Substitutions in a nanobody directed at an XRE family regulator

The target is a DNA-binding XRE family transcriptional regulator from Sphingobacterium.

Target sequence: MKIGNTIKGLRKSQGLNQSELSEKAGITQTALSQIEGNKKFPSQNTLEAISAALGVTNAAIYIMSATVDDVPAENRETFKKVYPSLKNMLEELFIS

Starting nanobody, numbered sequentially along its chain: EVQLVESGGGLVQAGGSLRLSCVASGITISNAGMAWYRQPPGNERDWVATIRIRGTRYADSVKGRFTVSRDNAKNTLYLQMNSLEPEDTATYYCWDIFNDIWGQGTLVTVSS

Backbone model:
């Protein structure tokens, strides 16, 4: 699971730079950069602030953040084939 | 294999128009959050527009001049660019946001 990739994607999809999102979320730009780079996992309060600033829920970030490594080994080839389309459906359900 | 391939770039005079295409293969993009980015010569990539099922958003610098659309039957994303300015000169990339897939880009040069 790489929530930093999802946070970065949501930020960039709204045309926000790191300074703008970090200010809106009430955190430092350095903290945001580490979170987006998957170098630091945010606290619950920090994730709530980021999610609120992006207009999404924490659940949406978690659900959109699955990677092939989160899947049992026997299902990974199926995951690779279906996940891009599945991810589009999850986006429709969880990202407004 | 999953690919996004942009086309339609070229040389155009200021005030002119171009339509860029981004053809997806190996994935369906009909409901996907997609974006256009551009990279001016010697600069970083700048956001241009985002299209999602519930609407589109545009950078202030392109509002009213650029329009994003998609043709689900052709699995293709479009960027219609009108009233082009020299500052629009860039390599334009399409991006599947949540699958994190980028095209290779198409060059647009706007001469004064």
């Amino acid at each position: 699971m790489k929530i930093g990739n999802t946070i970065k994607g949501l930020r960039k999809s709204q045309g926000l730079n790191q300074s703008e999102l970090s200010e809106k979320a009430g955190i430092t730009q350095t903290a945001l950069s580490q979170i987006e780079g998957n170098k630091k996992f945010p606290s619950q309060n920090t994730l709530e602030a980021i999610s609120a600033a992006l207009g999404v829920t924490n659940a949406a970030i978690y659900i959109m953040s699955a990677t092939v490594d989160d899947v049992p080994a026997e299902n990974r080839e199926t995951f690779k084939k279906v996940y891009p389309s599945l991810k589009n459906m999850l986006e429709e359900l969880f990202i407004s | 294999e999953v690919q996004l391939v942009e086309s339609g770039g070229g040389l155009v005079q200021a005030g002119g128009s171009l339509r860029l295409s981004c053809v997806a293969s190996g994935i369906t993009i009909s409901n996907a959050g997609m974006a256009w980015y551009r990279q001016p010569p010697g600069n970083e990539r700048d956001w241009v527009a985002t299209i999602r099922i519930r609407g589109t958003r545009y950078a202030d610098s392109v509002k009213g001049r650029f329009t994003v659309s998609r043709d689900n039957a052709k699995n293709t994303l479009y960027l219609q660019m009108n009233s082009l300015e020299p500052e629009d000169t860039a390599t334009y990339y399409c991006w599947d946001i949540f699958n994190d897939i980028w095209g290779q880009g198409t060059l647009v040069t706007v001469s004064s």

All structures and binding effects below are computed estimates that await experimental confirmation.

Trial 1. With I97V applied to the starting design, predicted binding is enhanced. This CDR3 residue lies against the target's helical G9 and S13, and valine keeps both contacts with one carbon fewer. The shorter branch may fit the helix surface more easily, although the contacts themselves do not explain the gain. This variant becomes the template for further substitutions.

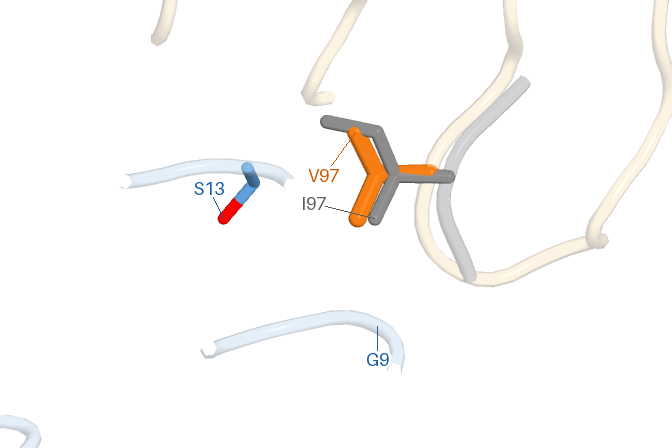
I97V beside target G9 and S13, with the old side chain in gray, the new one in orange and target residues in blue. Here and below, any dashes link polar atoms that lie close in one sampled model; some don't hold up in repeat predictions, and the text doesn't count them.

Trial 2. There is reason to expect that W95A makes binding much weaker. In the template, this CDR3 tryptophan covers the target's G9, K12 and S13; with alanine, the binder cannot be placed reliably. Glycine leaves an open patch on a helix, which a broad ring can plausibly cover and a methyl group cannot.

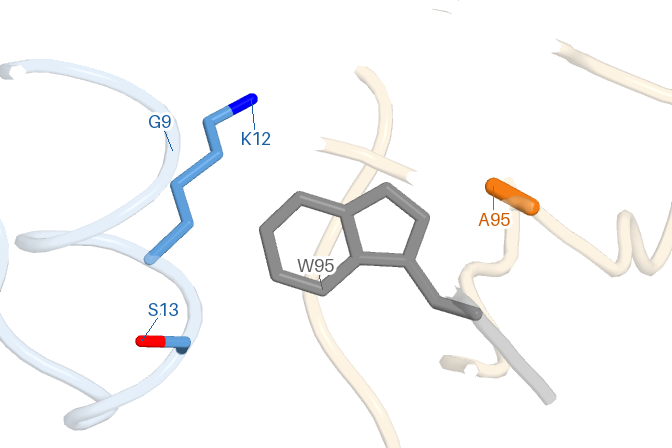
W95A with target G9, K12 and S13.

Trial 3. The change is N99W, and the predicted hold on the target is far looser. The CDR3 asparagine rests against the target's P84, whereas the variant has no dependable binding geometry. Aromatic rings often pair well with proline, but this site may lack room for one.

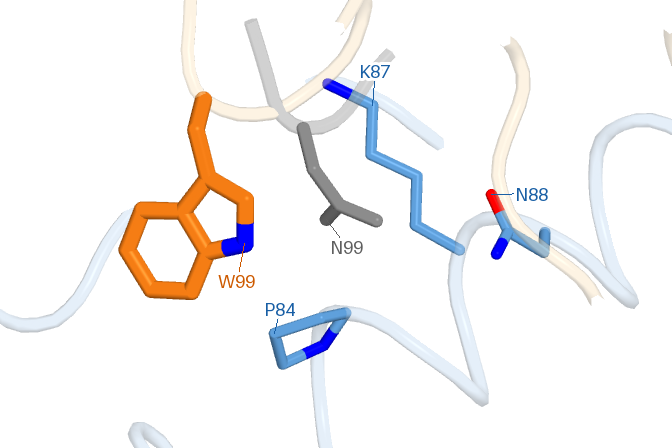
N99W with target P84, K87 and N88.

Trial 4. Once N31L+W95N is introduced, the modelled interaction weakens sharply, and its arrangement becomes uncertain. Leucine cannot reproduce the hydrogen bond from CDR1 residue N31 to the target's E92, and asparagine lacks the broad face of W95. Given trial 2, losing tryptophan could suffice, so the effect of N31L remains unknown.

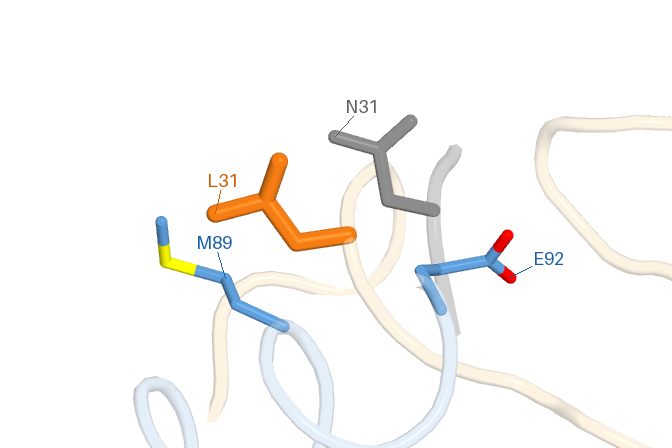
N31L with target M89 and E92.

Trial 5. Under I53R, predicted affinity holds about steady. Both isoleucine and arginine at this CDR2 position lie against the target's E92. The added positive charge forms no salt bridge with that glutamate, which may be why it brings no benefit. The template keeps I53.

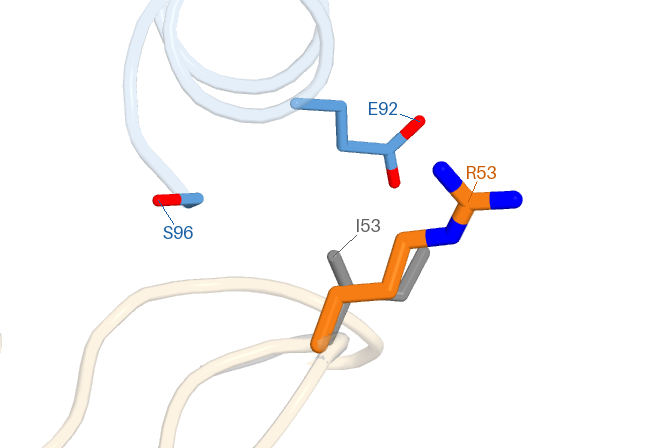
I53R with target E92 and S96.

Trial 6. For this binder, I27T+R54L is predicted to hinder binding severely, leaving no trustworthy model of the complex. In the template, I27 of CDR1 contacts the target's P84 and N88, while R54 of CDR2 meets the target's last residue, S96. One substitution reduces nonpolar surface and the other removes a charge, and this trial cannot separate their effects.

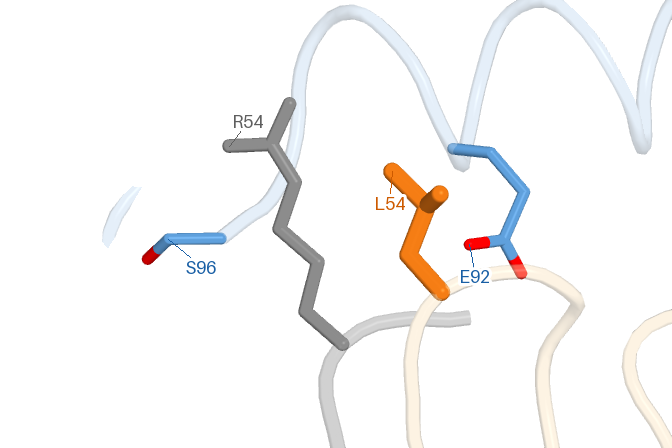
R54L with target E92 and S96.

Trial 7. With R54I applied, binding is presumably much reduced. Arginine lies against the target's S96, but the isoleucine variant finds no well-defined placement. A purely hydrocarbon side chain may be poorly suited to this polar chain end, which could also account for the result with leucine in trial 6.

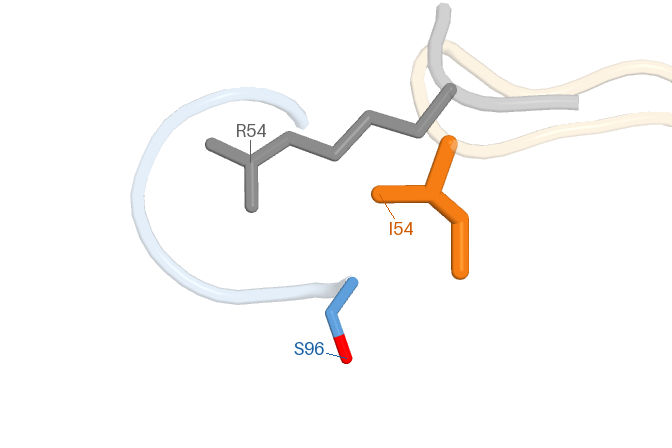
R54I with target S96.

Trial 8. T28S+G33D can be expected to make binding far weaker, and the variant cannot be positioned with confidence. The template's CDR1 uses backbone hydrogen bonds here, from T28 to the target's N88 and from G33 to its E91. Aspartate would bring a negative charge near E91, a plausible penalty, although T28S may also contribute.

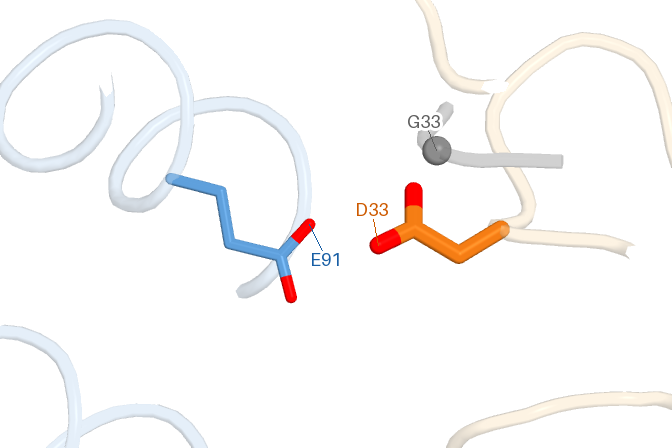
G33D with target E91.

Trial 9. The change is G33K, and the computed hold is looser. Lysine replaces glycine's backbone bond to the target's E91 with a salt bridge, and hydrogen bonds form with target S13 and N88. However, the binder shifts: despite further new contacts, its I27 leaves target P84, and its T28 and N31 lose their bonds to N88 and E92, respectively. Accommodating a side chain here apparently costs more than the charge pair returns.

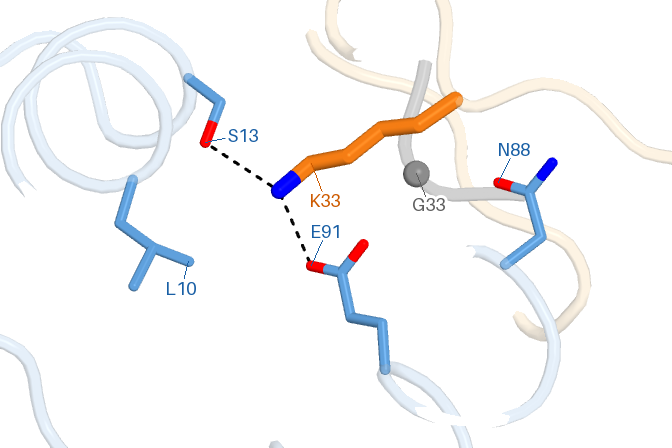
G33K with target L10, S13, N88 and E91.

Trial 10. Once N99Y is introduced, the predicted interaction weakens greatly. As with tryptophan, the asparagine's contact with the target's P84 gives way to an unreliable model. Tyrosine's hydroxyl offers no rescue, suggesting that ring bulk is the shared difficulty.

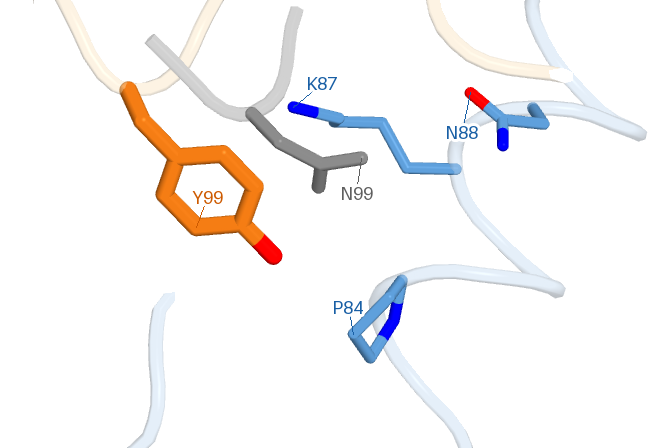
N99Y with target P84, K87 and N88.

Trial 11. Under F98A, predicted affinity goes up substantially. The CDR3 phenylalanine reaches the target's L10, M64 and I95; alanine gives these up but retains contact with K87 and E91, including the backbone bond to K87. Elsewhere, binder V2 gains target P84, N31 moves from E92 to M89, and G33 bonds to E92, while T28 loses its bond to N88. Removing the ring may let the binder settle more favorably, despite the lost hydrophobic contacts. F98A joins I97V in the template.

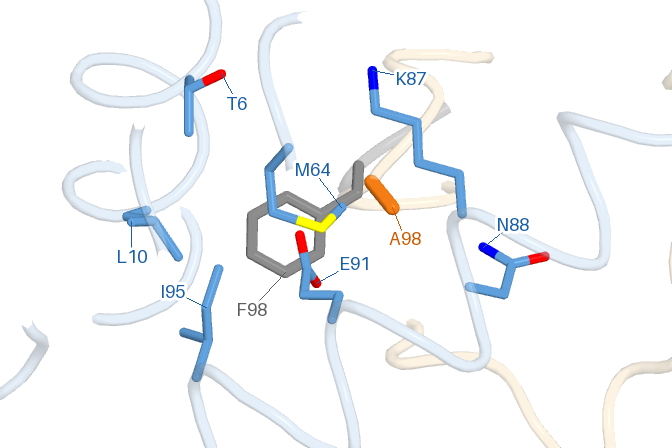
F98A with target L10, M64, K87, E91 and I95 among the surrounding residues.

Trial 12. For this binder, A32Y+W95Y is expected to hinder binding greatly, and no credible arrangement emerges. The small A32 of CDR1 sits against the target's N88, where tyrosine could be crowded. At position 95, tyrosine remains aromatic but offers less surface to target G9, K12 and S13. Either substitution could be responsible.

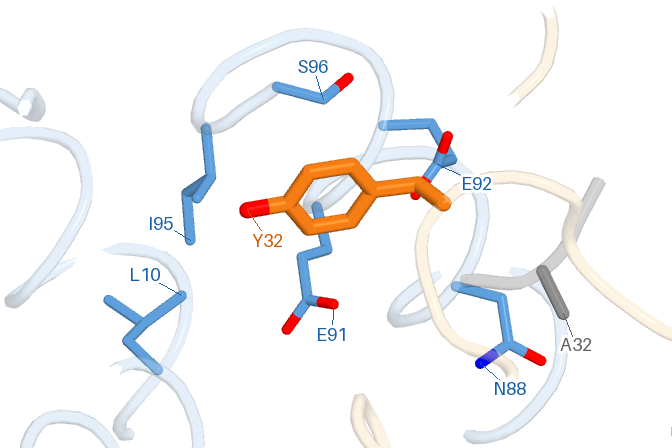
A32Y, with the variant laid onto the earlier design's pose, near target N88, E91 and E92.

Trial 13. With G33N applied, predicted binding is much reduced. Glycine's backbone bond to the target's E92 is exchanged for a hydrogen bond to E91. Meanwhile, binder R52 loses its salt bridge with E91 and its close fit against E92, and binder N31 leaves M89. Even a neutral side chain seems to disturb the neighboring interactions.

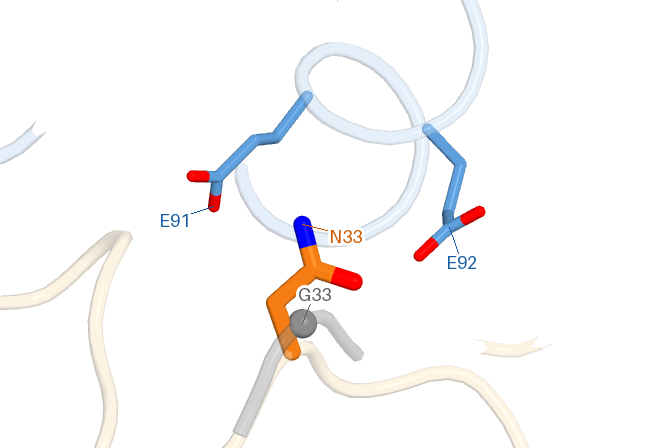
G33N with target E91 and E92.

Trial 14. There is reason to expect that G33E makes binding much weaker. Glycine's bond to the target's E92 is replaced by bonds to S13 and E91, but the new carboxylate sits close to the like charge of E91. Binder T28 gains backbone bonds, while V2 loses target P84 and R52 loses its bond to S13. Repulsion probably adds to a general intolerance of side chains at position 33.

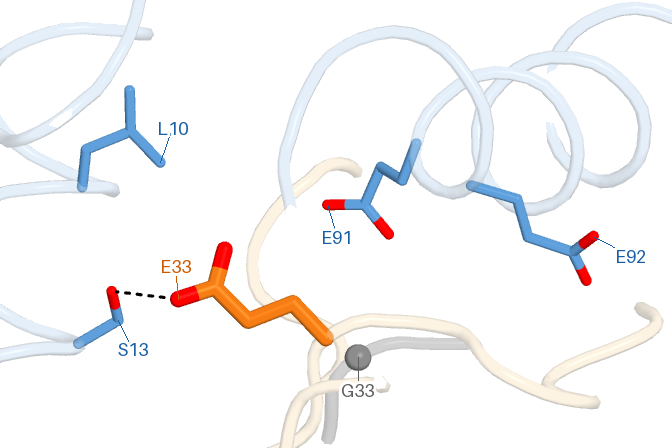
G33E with target L10, S13, E91 and E92.

Trial 15. The change is N31T+G55N, and the predicted hold is about the same. N31 rests on the target's M89, whereas threonine only grazes N88, M89 and E92. In CDR2, G55 has no lasting target contact, and asparagine merely brushes S96. Both positions appear peripheral, although opposing effects could cancel. Neither substitution is carried forward from this trial.

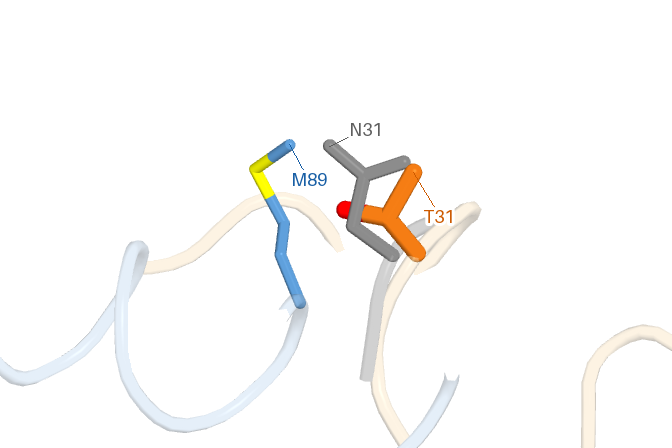
N31T with target M89.

Trial 16. Once W95T is introduced, the computed interaction weakens markedly, and the binder's placement is again doubtful. Threonine is probably too short to span the target's G9, K12 and S13. Together with W95A, this points to a need for tryptophan's large, flat surface.

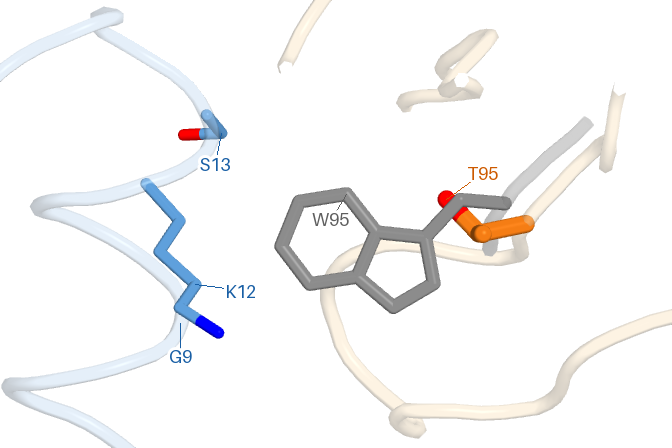
W95T with target G9, K12 and S13.

Trial 17. Under R52Y, modelled affinity goes down steeply. This CDR2 arginine forms salt bridges with the target's E91 and E92 and a hydrogen bond to S13. Tyrosine still touches E92 and S96 and hydrogen bonds to E91, but the salt bridges and the S13 bond disappear, as does binder G33's bond to E92. A neutral ring seems a poor replacement for a positive charge beside adjacent glutamates.

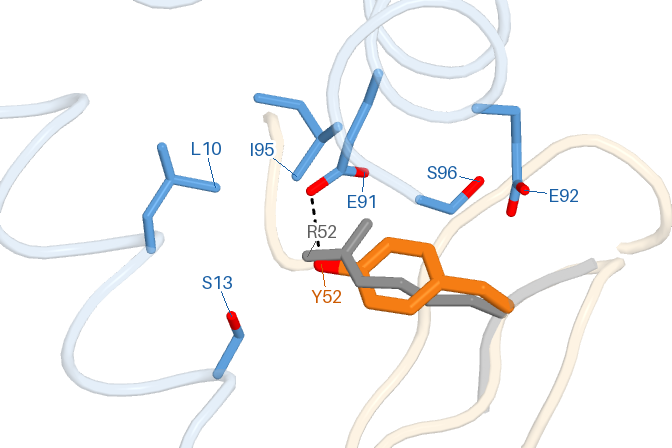
R52Y with target S13, E91, E92 and S96 among the surrounding residues.

Trial 18. For this binder, T50R is predicted to hinder binding strongly. The CDR2 threonine fits against the target's S13 and hydrogen bonds to its backbone; arginine instead forms a salt bridge with E91. Binder T28 and R52 gain hydrogen bonds, but framework Y37 loses its hold on target K12, and G33 loses its bond to E92. The long side chain apparently sacrifices the close fit along K12 and S13.

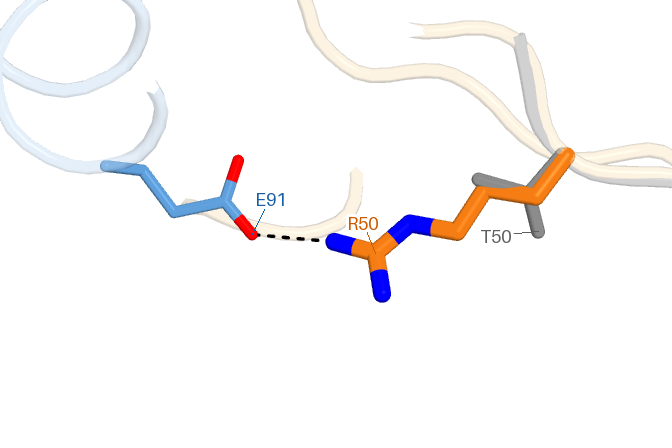
T50R, with the old binder laid onto the new pose, near target E91.

Trial 19. With R54T+G55N applied, binding is presumably enhanced. R54 contacts the target's S96 and hydrogen bonds to its backbone, whereas T54 and N55 only skim that residue. The binder's R57 now supplies a bond to the S96 backbone. Small polar residues may allow this handover while suiting the chain end better than leucine or isoleucine. Neither substitution is tested alone, so the gain belongs to the pair, and both are kept.

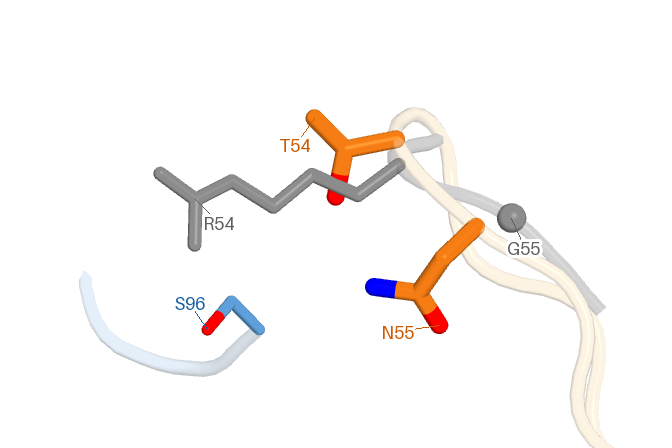
R54T+G55N with target S96.

The best design overall is R54T+G55N+I97V+F98A. Its modelled interface is well defined, and it is predicted to bind far better than the starting nanobody.

Final sequence: EVQLVESGGGLVQAGGSLRLSCVASGITISNAGMAWYRQPPGNERDWVATIRITNTRYADSVKGRFTVSRDNAKNTLYLQMNSLEPEDTATYYCWDVANDIWGQGTLVTVSS

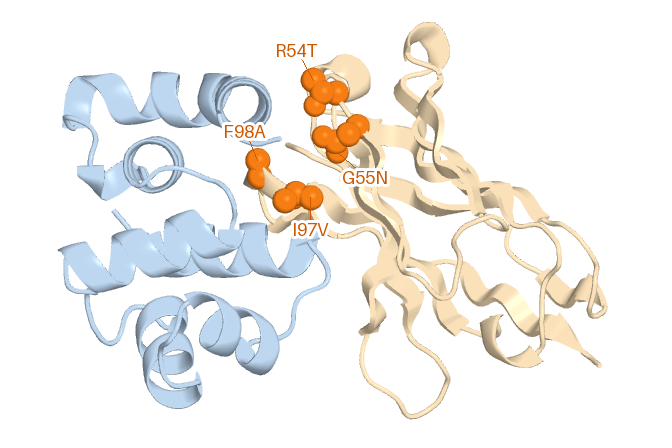
The final complex, with the target in pale blue, the binder in pale orange and side chains that differ from the start as orange spheres.

Along the target's G9 to G15 stretch, the predictions favor a broad tryptophan at binder position 95, a compact valine at 97 and a short hydrogen-bonding threonine at 50. Framework Y37 and W47 complete this surface, although neither is varied here. At the target's acidic E91 and E92, they favor positively charged R52 and a glycine at 33 that bonds through its backbone. Near target P84 and K87, they favor a small alanine at 98 and a modest asparagine at 99. At target S96, the preferred arrangement is polar T54 and N55, with R57 making the hydrogen bond.

The predictions argue against shrinking W95, removing the charge of R52, adding a side chain at 33, or placing large rings at 98 or 99 or a branched hydrocarbon at 54. They also discourage pursuing a new salt bridge at the expense of the existing fit, as with G33K and T50R.